Student: The target is a bacterial YokE-like PH domain-containing protein: MQIKDYLNEILDILSTNPFIESQNLAFEERPPNAAFIAGTIIFTNSAKLHFKEFVVFKAEGVNILKYGYNFLSKDTTLIFRYDNALDPQAKKLSTYPEHKHIPEELLPAKRPSFKEVLREITGLIEREK

The starting minibinder is: PRTYRLEDEGITIYVAVEEFPDGRILFSFIYEEDGRFYRLAVLKDGDRIEIGGPPPRDARLRRVLFKFVLAAIEYAS

Backbone model:
Amino acid sequence: MQIKDYLNEILDILSTNPFIESQNLAFEERPPNAAFIAGTIIFTNSAKLHFKEFVVFKAEGVNILKYGYNFLSKDTTLIFRYDNALDPQAKKLSTYPEHKHIPEELLPAKRPSFKEVLREITGLIEREK
Amino acid sequence: PRTYRLEDEGITIYVAVEEFPDGRILFSFIYEEDGRFYRLAVLKDGDRIEIGGPPPRDARLRRVLFKFVLAAIEYAS
């Protein structure tokens, strides 16, 4: 998979979600075979997803070395965050360094796909209705 | 800025292209959906590409728009 193909996948995933009010993406190539991708997605309920990925493109596919998927309420209160930062509190988790934050908890979690993150958000928005 | 009329699959999309003295290139894609006009912008700034704006809700319009968006990214590369 090439760098531009990955960007197209992200755009396609975003374009199919009816709850997205606006999107701002930044994609920065880091030669020879890496890229930084970041964005802010505002949903119809004014909640926000801030995401970032540092990706390496190899013959066998995309390798995501660092990531953060940070979903916040309108008031900027954490709803959930997935990341693989080397957080000392996550060392006891079976998925370390990968983990999920929710209010007052730190949970084992492997990296969700970008599509899975949006599906989780959509589910939360639909339950508020 | 120079404005182009793009057509594919019976869908018309306009793009305004502005090249800045510092080498940045801005593509402003204009599409019509449900009687309203929307803008999706692509900015090329060296190795950085920024994309902002509402995507089309219609799947066919969205597919055609993103074909042109990707072509702009490839042209600017």
């Amino acid at each position: 998979m090439q760098i531009k193909d990955y960007l197209n996948e992200i755009l396609d995933i975003l374009s199919t979600n009816p709850f997205i009010e606006s999107q701002n993406l930044a994609f920065e190539e880091r030669p020879p075979n890496a890229a930084f991708i970041a964005g802010t997605i505002i949903f119809t309920n004014s909640a926000k997803l801030h995401f970032k990925e540092f990706v390496v493109f190899k013959a066998e596919g995309v390798n995501i070395l660092k990531y953060g998927y940070n979903f916040l309420s309108k008031d900027t209160t954490l709803i959930f965050r997935y990341d693989n930062a080397l957080d000392p509190q996550a060392k006891k988790l079976s998925t370390y360094p990968e983990h999920k934050h929710i209010p007052e908890e730190l949970l084992p979690a492997k990296r969700p796909s970008f599509k899975e993150v949006l599906r989780e958000i959509t589910g939360l928005i639909e339950r508020e209705k | 800025p120079r404005t182009y009329r793009l057509e594919d699959e019976g869908i018309t999309i306009y793009v305004a292209v502005e090249e800045f003295p510092d080498g940045r290139i801005l593509f402003s894609f204009i599409y019509e959906e449900d009687g309203r006009f929307y803008r999706l912008a692509v900015l090329k700034d060296g190795d950085r590409i920024e994309i902002g704006g509402p995507p089309p809700r219609d799947a066919r319009l969205r597919r055609v728009l993103f074909k042109f968006v990707l072509a702009a990214i490839e042209y600017a590369s």

Tutor: Every structure and every shift in binding discussed here is a computational prediction, with no measurement to confirm it.

Student: What happens with Arg48Pro/Ile49Lys in the binder?

Tutor: Both sit on the binder's fifth strand, where Arg48 forms a salt bridge with target Glu28 and Ile49 makes a backbone hydrogen bond with target Phe27. Predicted binding is far weaker, and no reliable complex emerges. Proline may disrupt the strand, and lysine may bring charge into a nonpolar area, but their effects can't be separated.

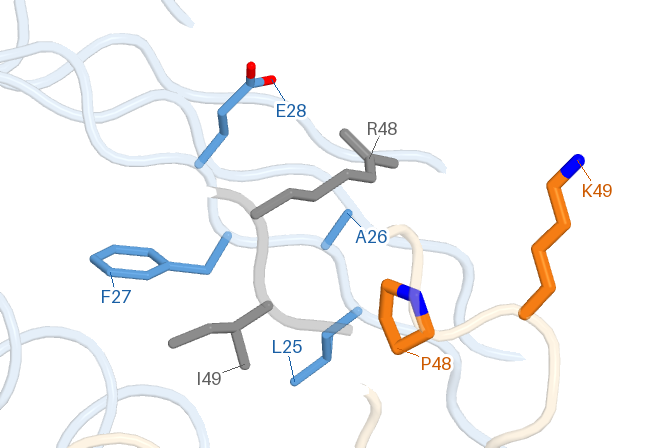
Arg48Pro/Ile49Lys is laid onto the earlier pose, with old side chains gray, new ones orange, and target Leu25, Ala26, Phe27 and Glu28 blue. These views use one predicted model apiece and draw its polar contacts as dashes; some don't hold up in repeat predictions, and the text doesn't count them.

Student: How about Ile51Val/Gly53Glu?

Tutor: On the same strand, Ile51 rests against target Leu7 and Leu11 and pairs with the backbone of target Leu25, while Gly53 pairs with target Gln23. This candidate is computed to be very unfavorable and can't be placed with confidence. Valine may fill less space, and glutamate may crowd the paired strands.

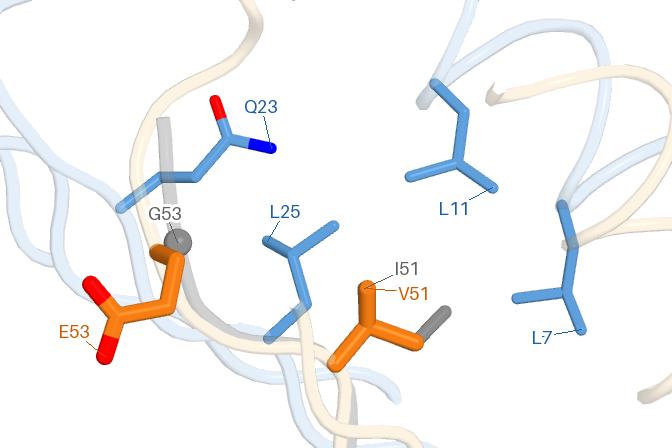
Ile51Val/Gly53Glu is shown with target Leu7, Leu11, Gln23 and Leu25.

Student: And Asp47Lys?

Tutor: Asp47, in a binder loop, makes a backbone hydrogen bond with target Glu29, close to its like charge. Predicted binding hardly changes. Lysine keeps the bond and leans on Glu29, so the original repulsion probably costs little. The starting design remains the baseline.

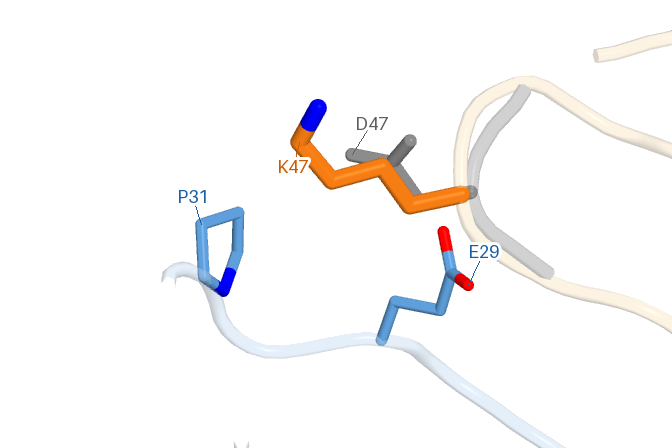
Asp47Lys appears beside target Glu29 and Pro31.

Student: What does Ile49Met do?

Tutor: Ile49 holds target Phe27 through the backbone. The edit is predicted to be harmless, without benefit. Methionine adds packing against Phe27, as does binder Ile73, but binder Asp47 and Gly53 lose their backbone bonds, so gains and losses may cancel.

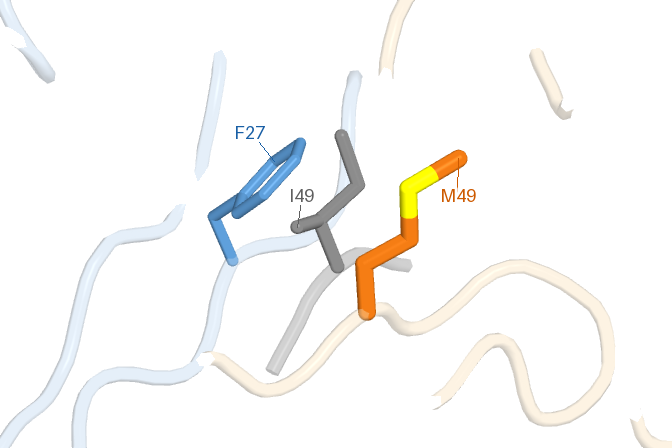
Ile49Met is drawn with target Phe27.

Student: What about Ile49Val/Phe66Asn?

Tutor: Ile49 pairs with target Phe27, and Phe66, on the binder's helix, lies against target Leu11 and Ser15. The modelled interaction is about as strong as before. Valine touches Phe27 and asparagine hydrogen-bonds to Leu11's backbone, while binder Ile51 loses contact with Leu11. This may be an even trade, and neither edit is kept.

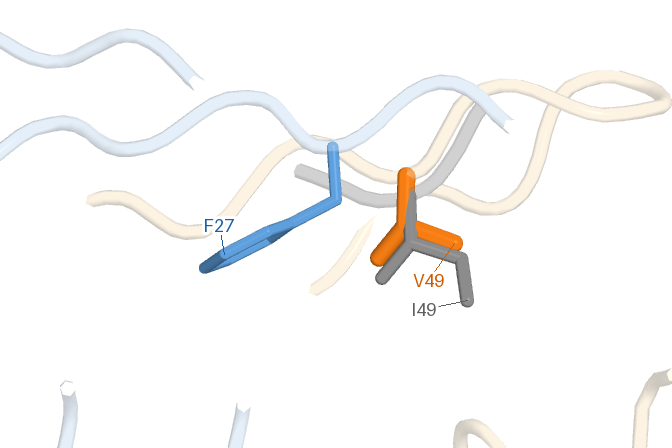
Ile49Val is shown next to target Phe27.

Student: How does Leu70Asp fare?

Tutor: Leu70, also on the binder's helix, touches target Asn8. The candidate is predicted to bind worse, with no trustworthy pose. A short, charged side chain is probably costly to shield from water between helices.

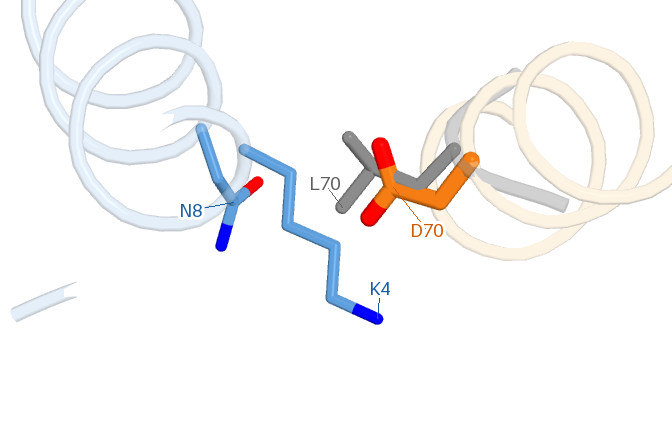
Leu70Asp is overlaid on the earlier pose near target Lys4 and Asn8.

Student: And Arg48Tyr?

Tutor: This removes the arginine that bridges to target Glu28. Predicted binding stays about level. Tyrosine lies across target Ala26 and Glu28, and binder Glu50 gains a hydrogen bond to target Asn24, which may make up for the salt bridge.

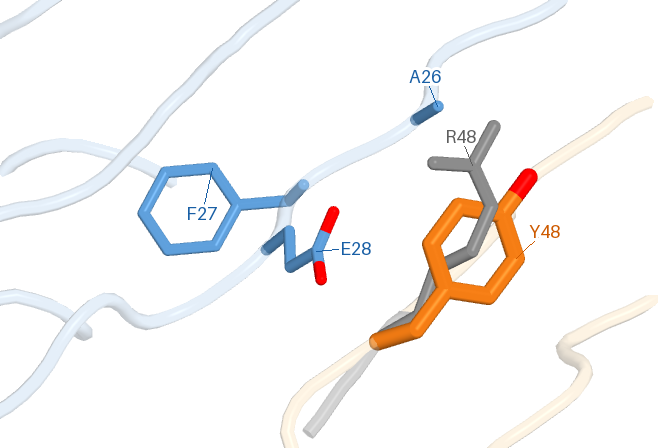
Arg48Tyr appears with target Ala26, Phe27 and Glu28.

Student: What does Leu40Tyr do?

Tutor: Leu40, on the binder's fourth strand, only grazes target Gln23. The modelled interaction gets stronger. Tyrosine both packs against Gln23 and hydrogen-bonds to it, so its longer reach and polar tip seem to suit that amide, even though binder Ile51 loses contact with target Leu11. This candidate becomes the baseline.

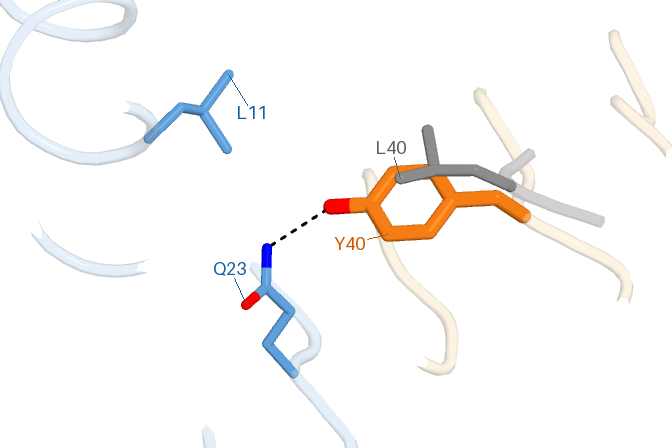
Leu40Tyr is drawn with target Leu11 and Gln23.

Student: What about Arg48Glu?

Tutor: Binder Arg48 still has its salt bridge to target Glu28. The edit is predicted to be harmful. Glutamate scarcely reaches target Ala26, Phe27 and Glu28. Since tyrosine is tolerated, the likely trouble is facing a like charge with no packing to replace the bridge.

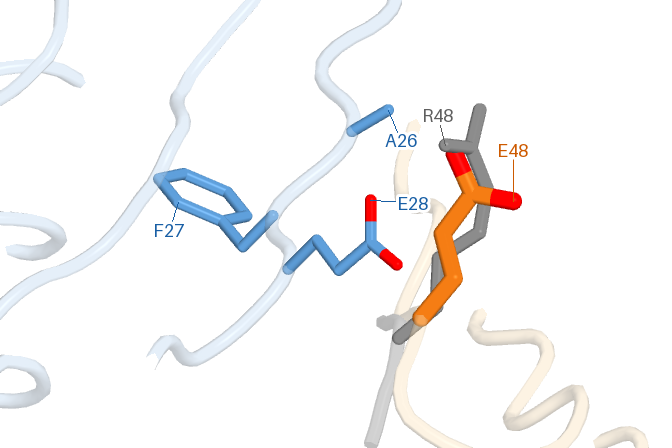
Arg48Glu is shown with target Ala26, Phe27 and Glu28.

Student: And Gly53Tyr?

Tutor: Binder Gly53 pairs backbone to backbone with target Gln23. Predicted binding is much weaker, and the binder's placement becomes uncertain. There is probably no room for a ring where the strands meet.

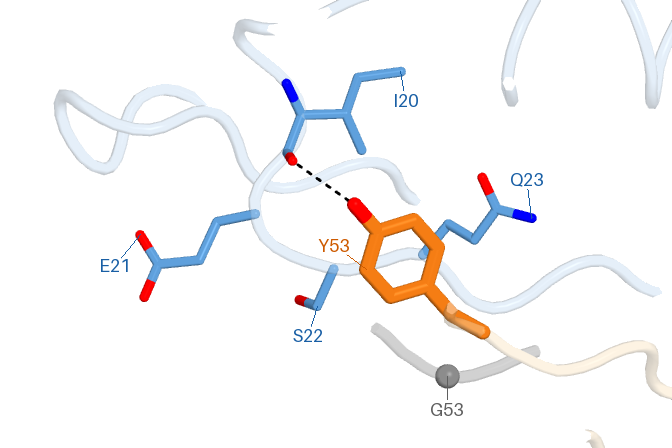
Gly53Tyr appears beside target Ile20, Glu21, Ser22 and Gln23.

Student: How does Arg57Lys do?

Tutor: From a binder loop, Arg57 hydrogen-bonds to the backbones of target Pro18 and Ile20. The edit is computed to be neutral. Lysine forms a salt bridge with target Glu21 instead, apparently of similar worth. The baseline keeps arginine.

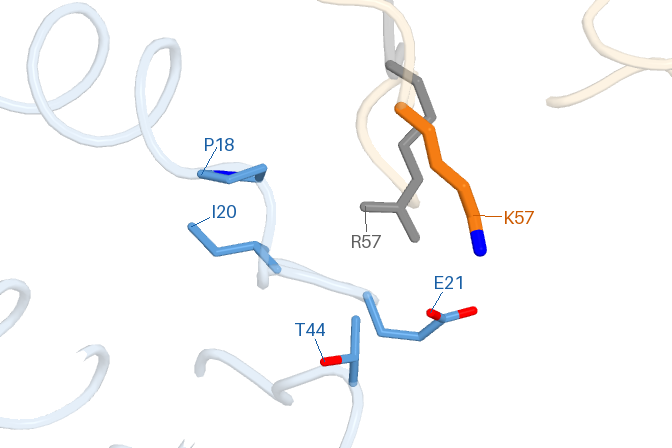
Arg57Lys is drawn among target Pro18, Ile20, Glu21 and Thr44.

Student: What about Gly53Glu alone?

Tutor: It again replaces the glycine paired with target Gln23. The candidate is predicted to bind far worse and has no dependable pose. Two quite different side chains now give the same result, suggesting a need for glycine's small size or backbone freedom. This edit could explain the earlier result with Ile51Val, whose own effect remains unknown.

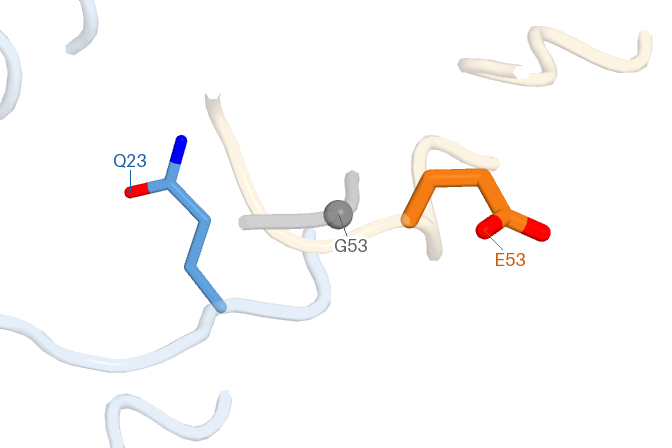
Gly53Glu is shown next to target Gln23.

Student: And Ile51His?

Tutor: In this baseline, Ile51 touches target Leu7 and pairs with target Leu25. The modelled interaction gets far weaker, leaving no convincing arrangement. A polar ring likely fits poorly among the target's leucines.

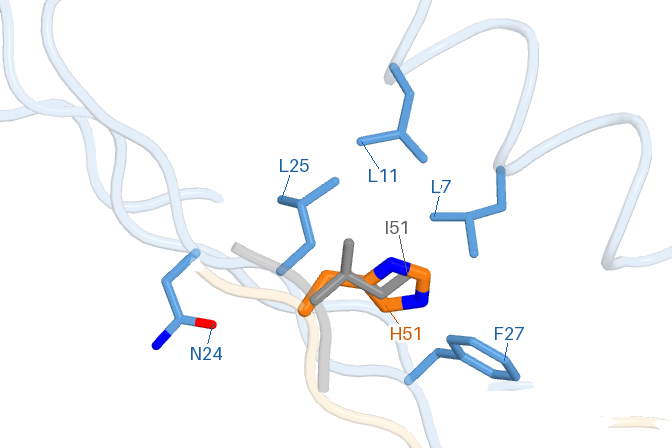
Ile51His appears with target Leu7, Leu11, Asn24, Leu25 and Phe27.

Student: What happens with Arg48Glu/Arg62Glu?

Tutor: Arg48 bridges to target Glu28, and Arg62, on the binder's helix, rests on target Ser15 and bonds to its backbone. Together the edits are computed to be strongly unfavorable, with no reliable pose. The drop exceeds that for Arg48Glu alone, so Arg62Glu probably adds harm, perhaps because glutamate's side chain can't donate that hydrogen bond.

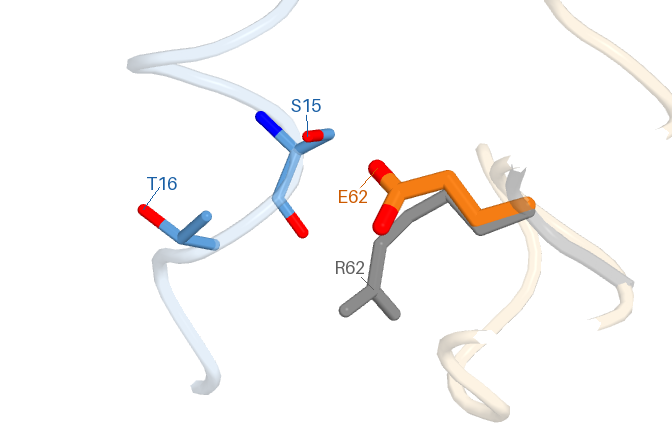
Arg62Glu is laid onto the earlier pose beside target Ser15 and Thr16.

Student: How about Pro55Leu?

Tutor: Pro55, in the loop after the binder's fifth strand, sits against target Ile20 and Gln23. Predicted binding is far stronger. Leucine keeps both contacts and adds a backbone hydrogen bond with target Glu21. Proline has no backbone NH, so replacing it plausibly lets the strand pairing extend. Binder Arg62 also gains bonds to the backbones of target Asn17 and Ile20. Leu55 joins Tyr40 in the baseline.

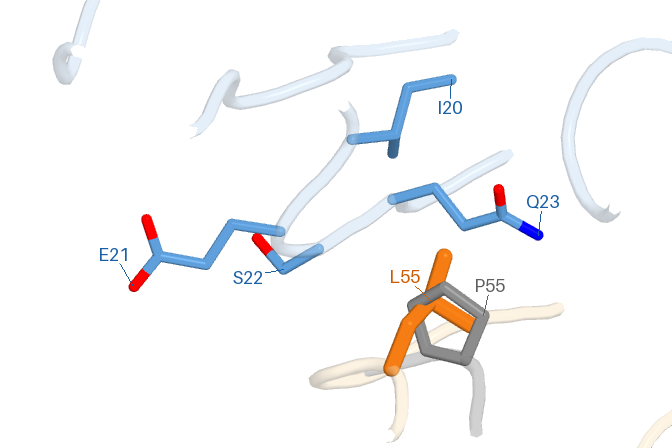
Pro55Leu is drawn with target Ile20, Glu21, Ser22 and Gln23.

Student: And Ser77Gln?

Tutor: Ser77, at the binder's C-terminus, touches target Lys4. Predicted binding is essentially unchanged. Glutamine makes the same contact and seems to add nothing, so serine stays.

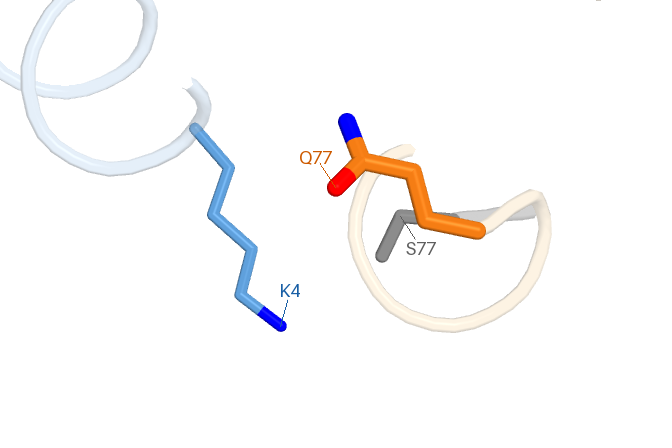
Ser77Gln is shown beside target Lys4.

Student: What does Ile49Phe/Phe66Asn do?

Tutor: Ile49 has its backbone bond with target Phe27, and Phe66 now rests on target Ser15. This candidate is predicted to bind far better and becomes the baseline. Binder Phe49 keeps the bond and packs against target Leu7 and Phe27. Binder Asn66 still touches Ser15 and hydrogen-bonds to target Asp12, though binder Arg62 loses its newly gained bonds.

The ring may fill a nonpolar space that valine and methionine don't span, as neither reaches Leu7. However, neither edit is tried alone, and the earlier Phe66Asn candidate comes from a different baseline, so the credit goes to the pair.

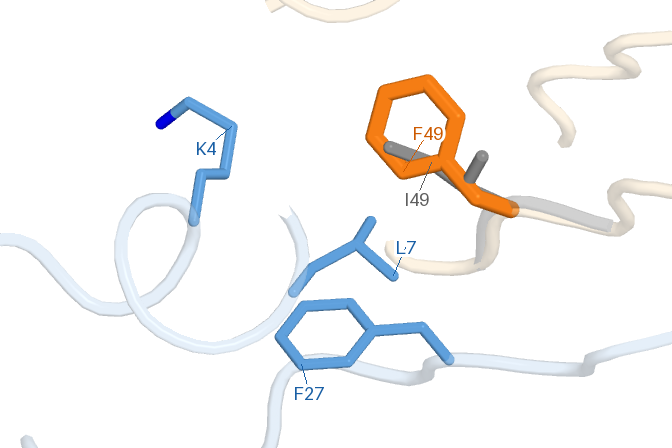
Ile49Phe appears with target Lys4, Leu7 and Phe27.

Student: Which design is best overall?

Tutor: The one carrying Leu40Tyr/Ile49Phe/Pro55Leu/Phe66Asn. Its interface is modelled with confidence, and its predicted binding is far stronger than the starting design's. Its sequence is: PRTYRLEDEGITIYVAVEEFPDGRILFSFIYEEDGRFYRYAVLKDGDRFEIGGPLPRDARLRRVLNKFVLAAIEYAS

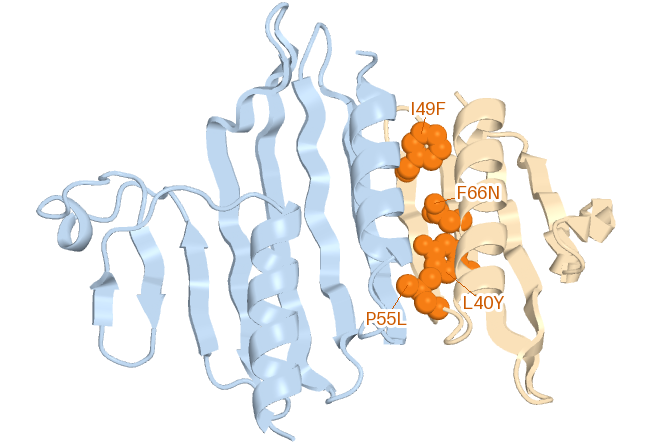
The whole final complex shows the target in pale blue and the binder in pale orange, with side chains that differ from the start as orange spheres.

Student: So what does this target want from a binder?

Tutor: The predictions favor a binder strand that, with its flanking loops, pairs along the target's backbone from Glu21 to Glu29. Within that binder stretch, they favor glycine at 53, nonpolar isoleucine at 51 against target Leu7 and Leu11, and leucine at 55, which offers both packing and a free backbone NH. Position 48 accepts either arginine or tyrosine opposite target Glu28.

Around that core, they favor tyrosine at 40 to reach target Gln23, and an aromatic ring at 49 against target Leu7 and Phe27, together with asparagine at 66 near target Asp12. The binder's helix does best keeping Arg62 as a hydrogen-bond donor and Leu70 for packing. The edits tried at 47, 57 and 77 make little difference.

The predictions argue against large side chains at 53, a polar ring at 51, and acidic residues at 48, 70 and probably 62. They also disfavor proline at 48 combined with lysine at 49, within the strand that pairs with the target.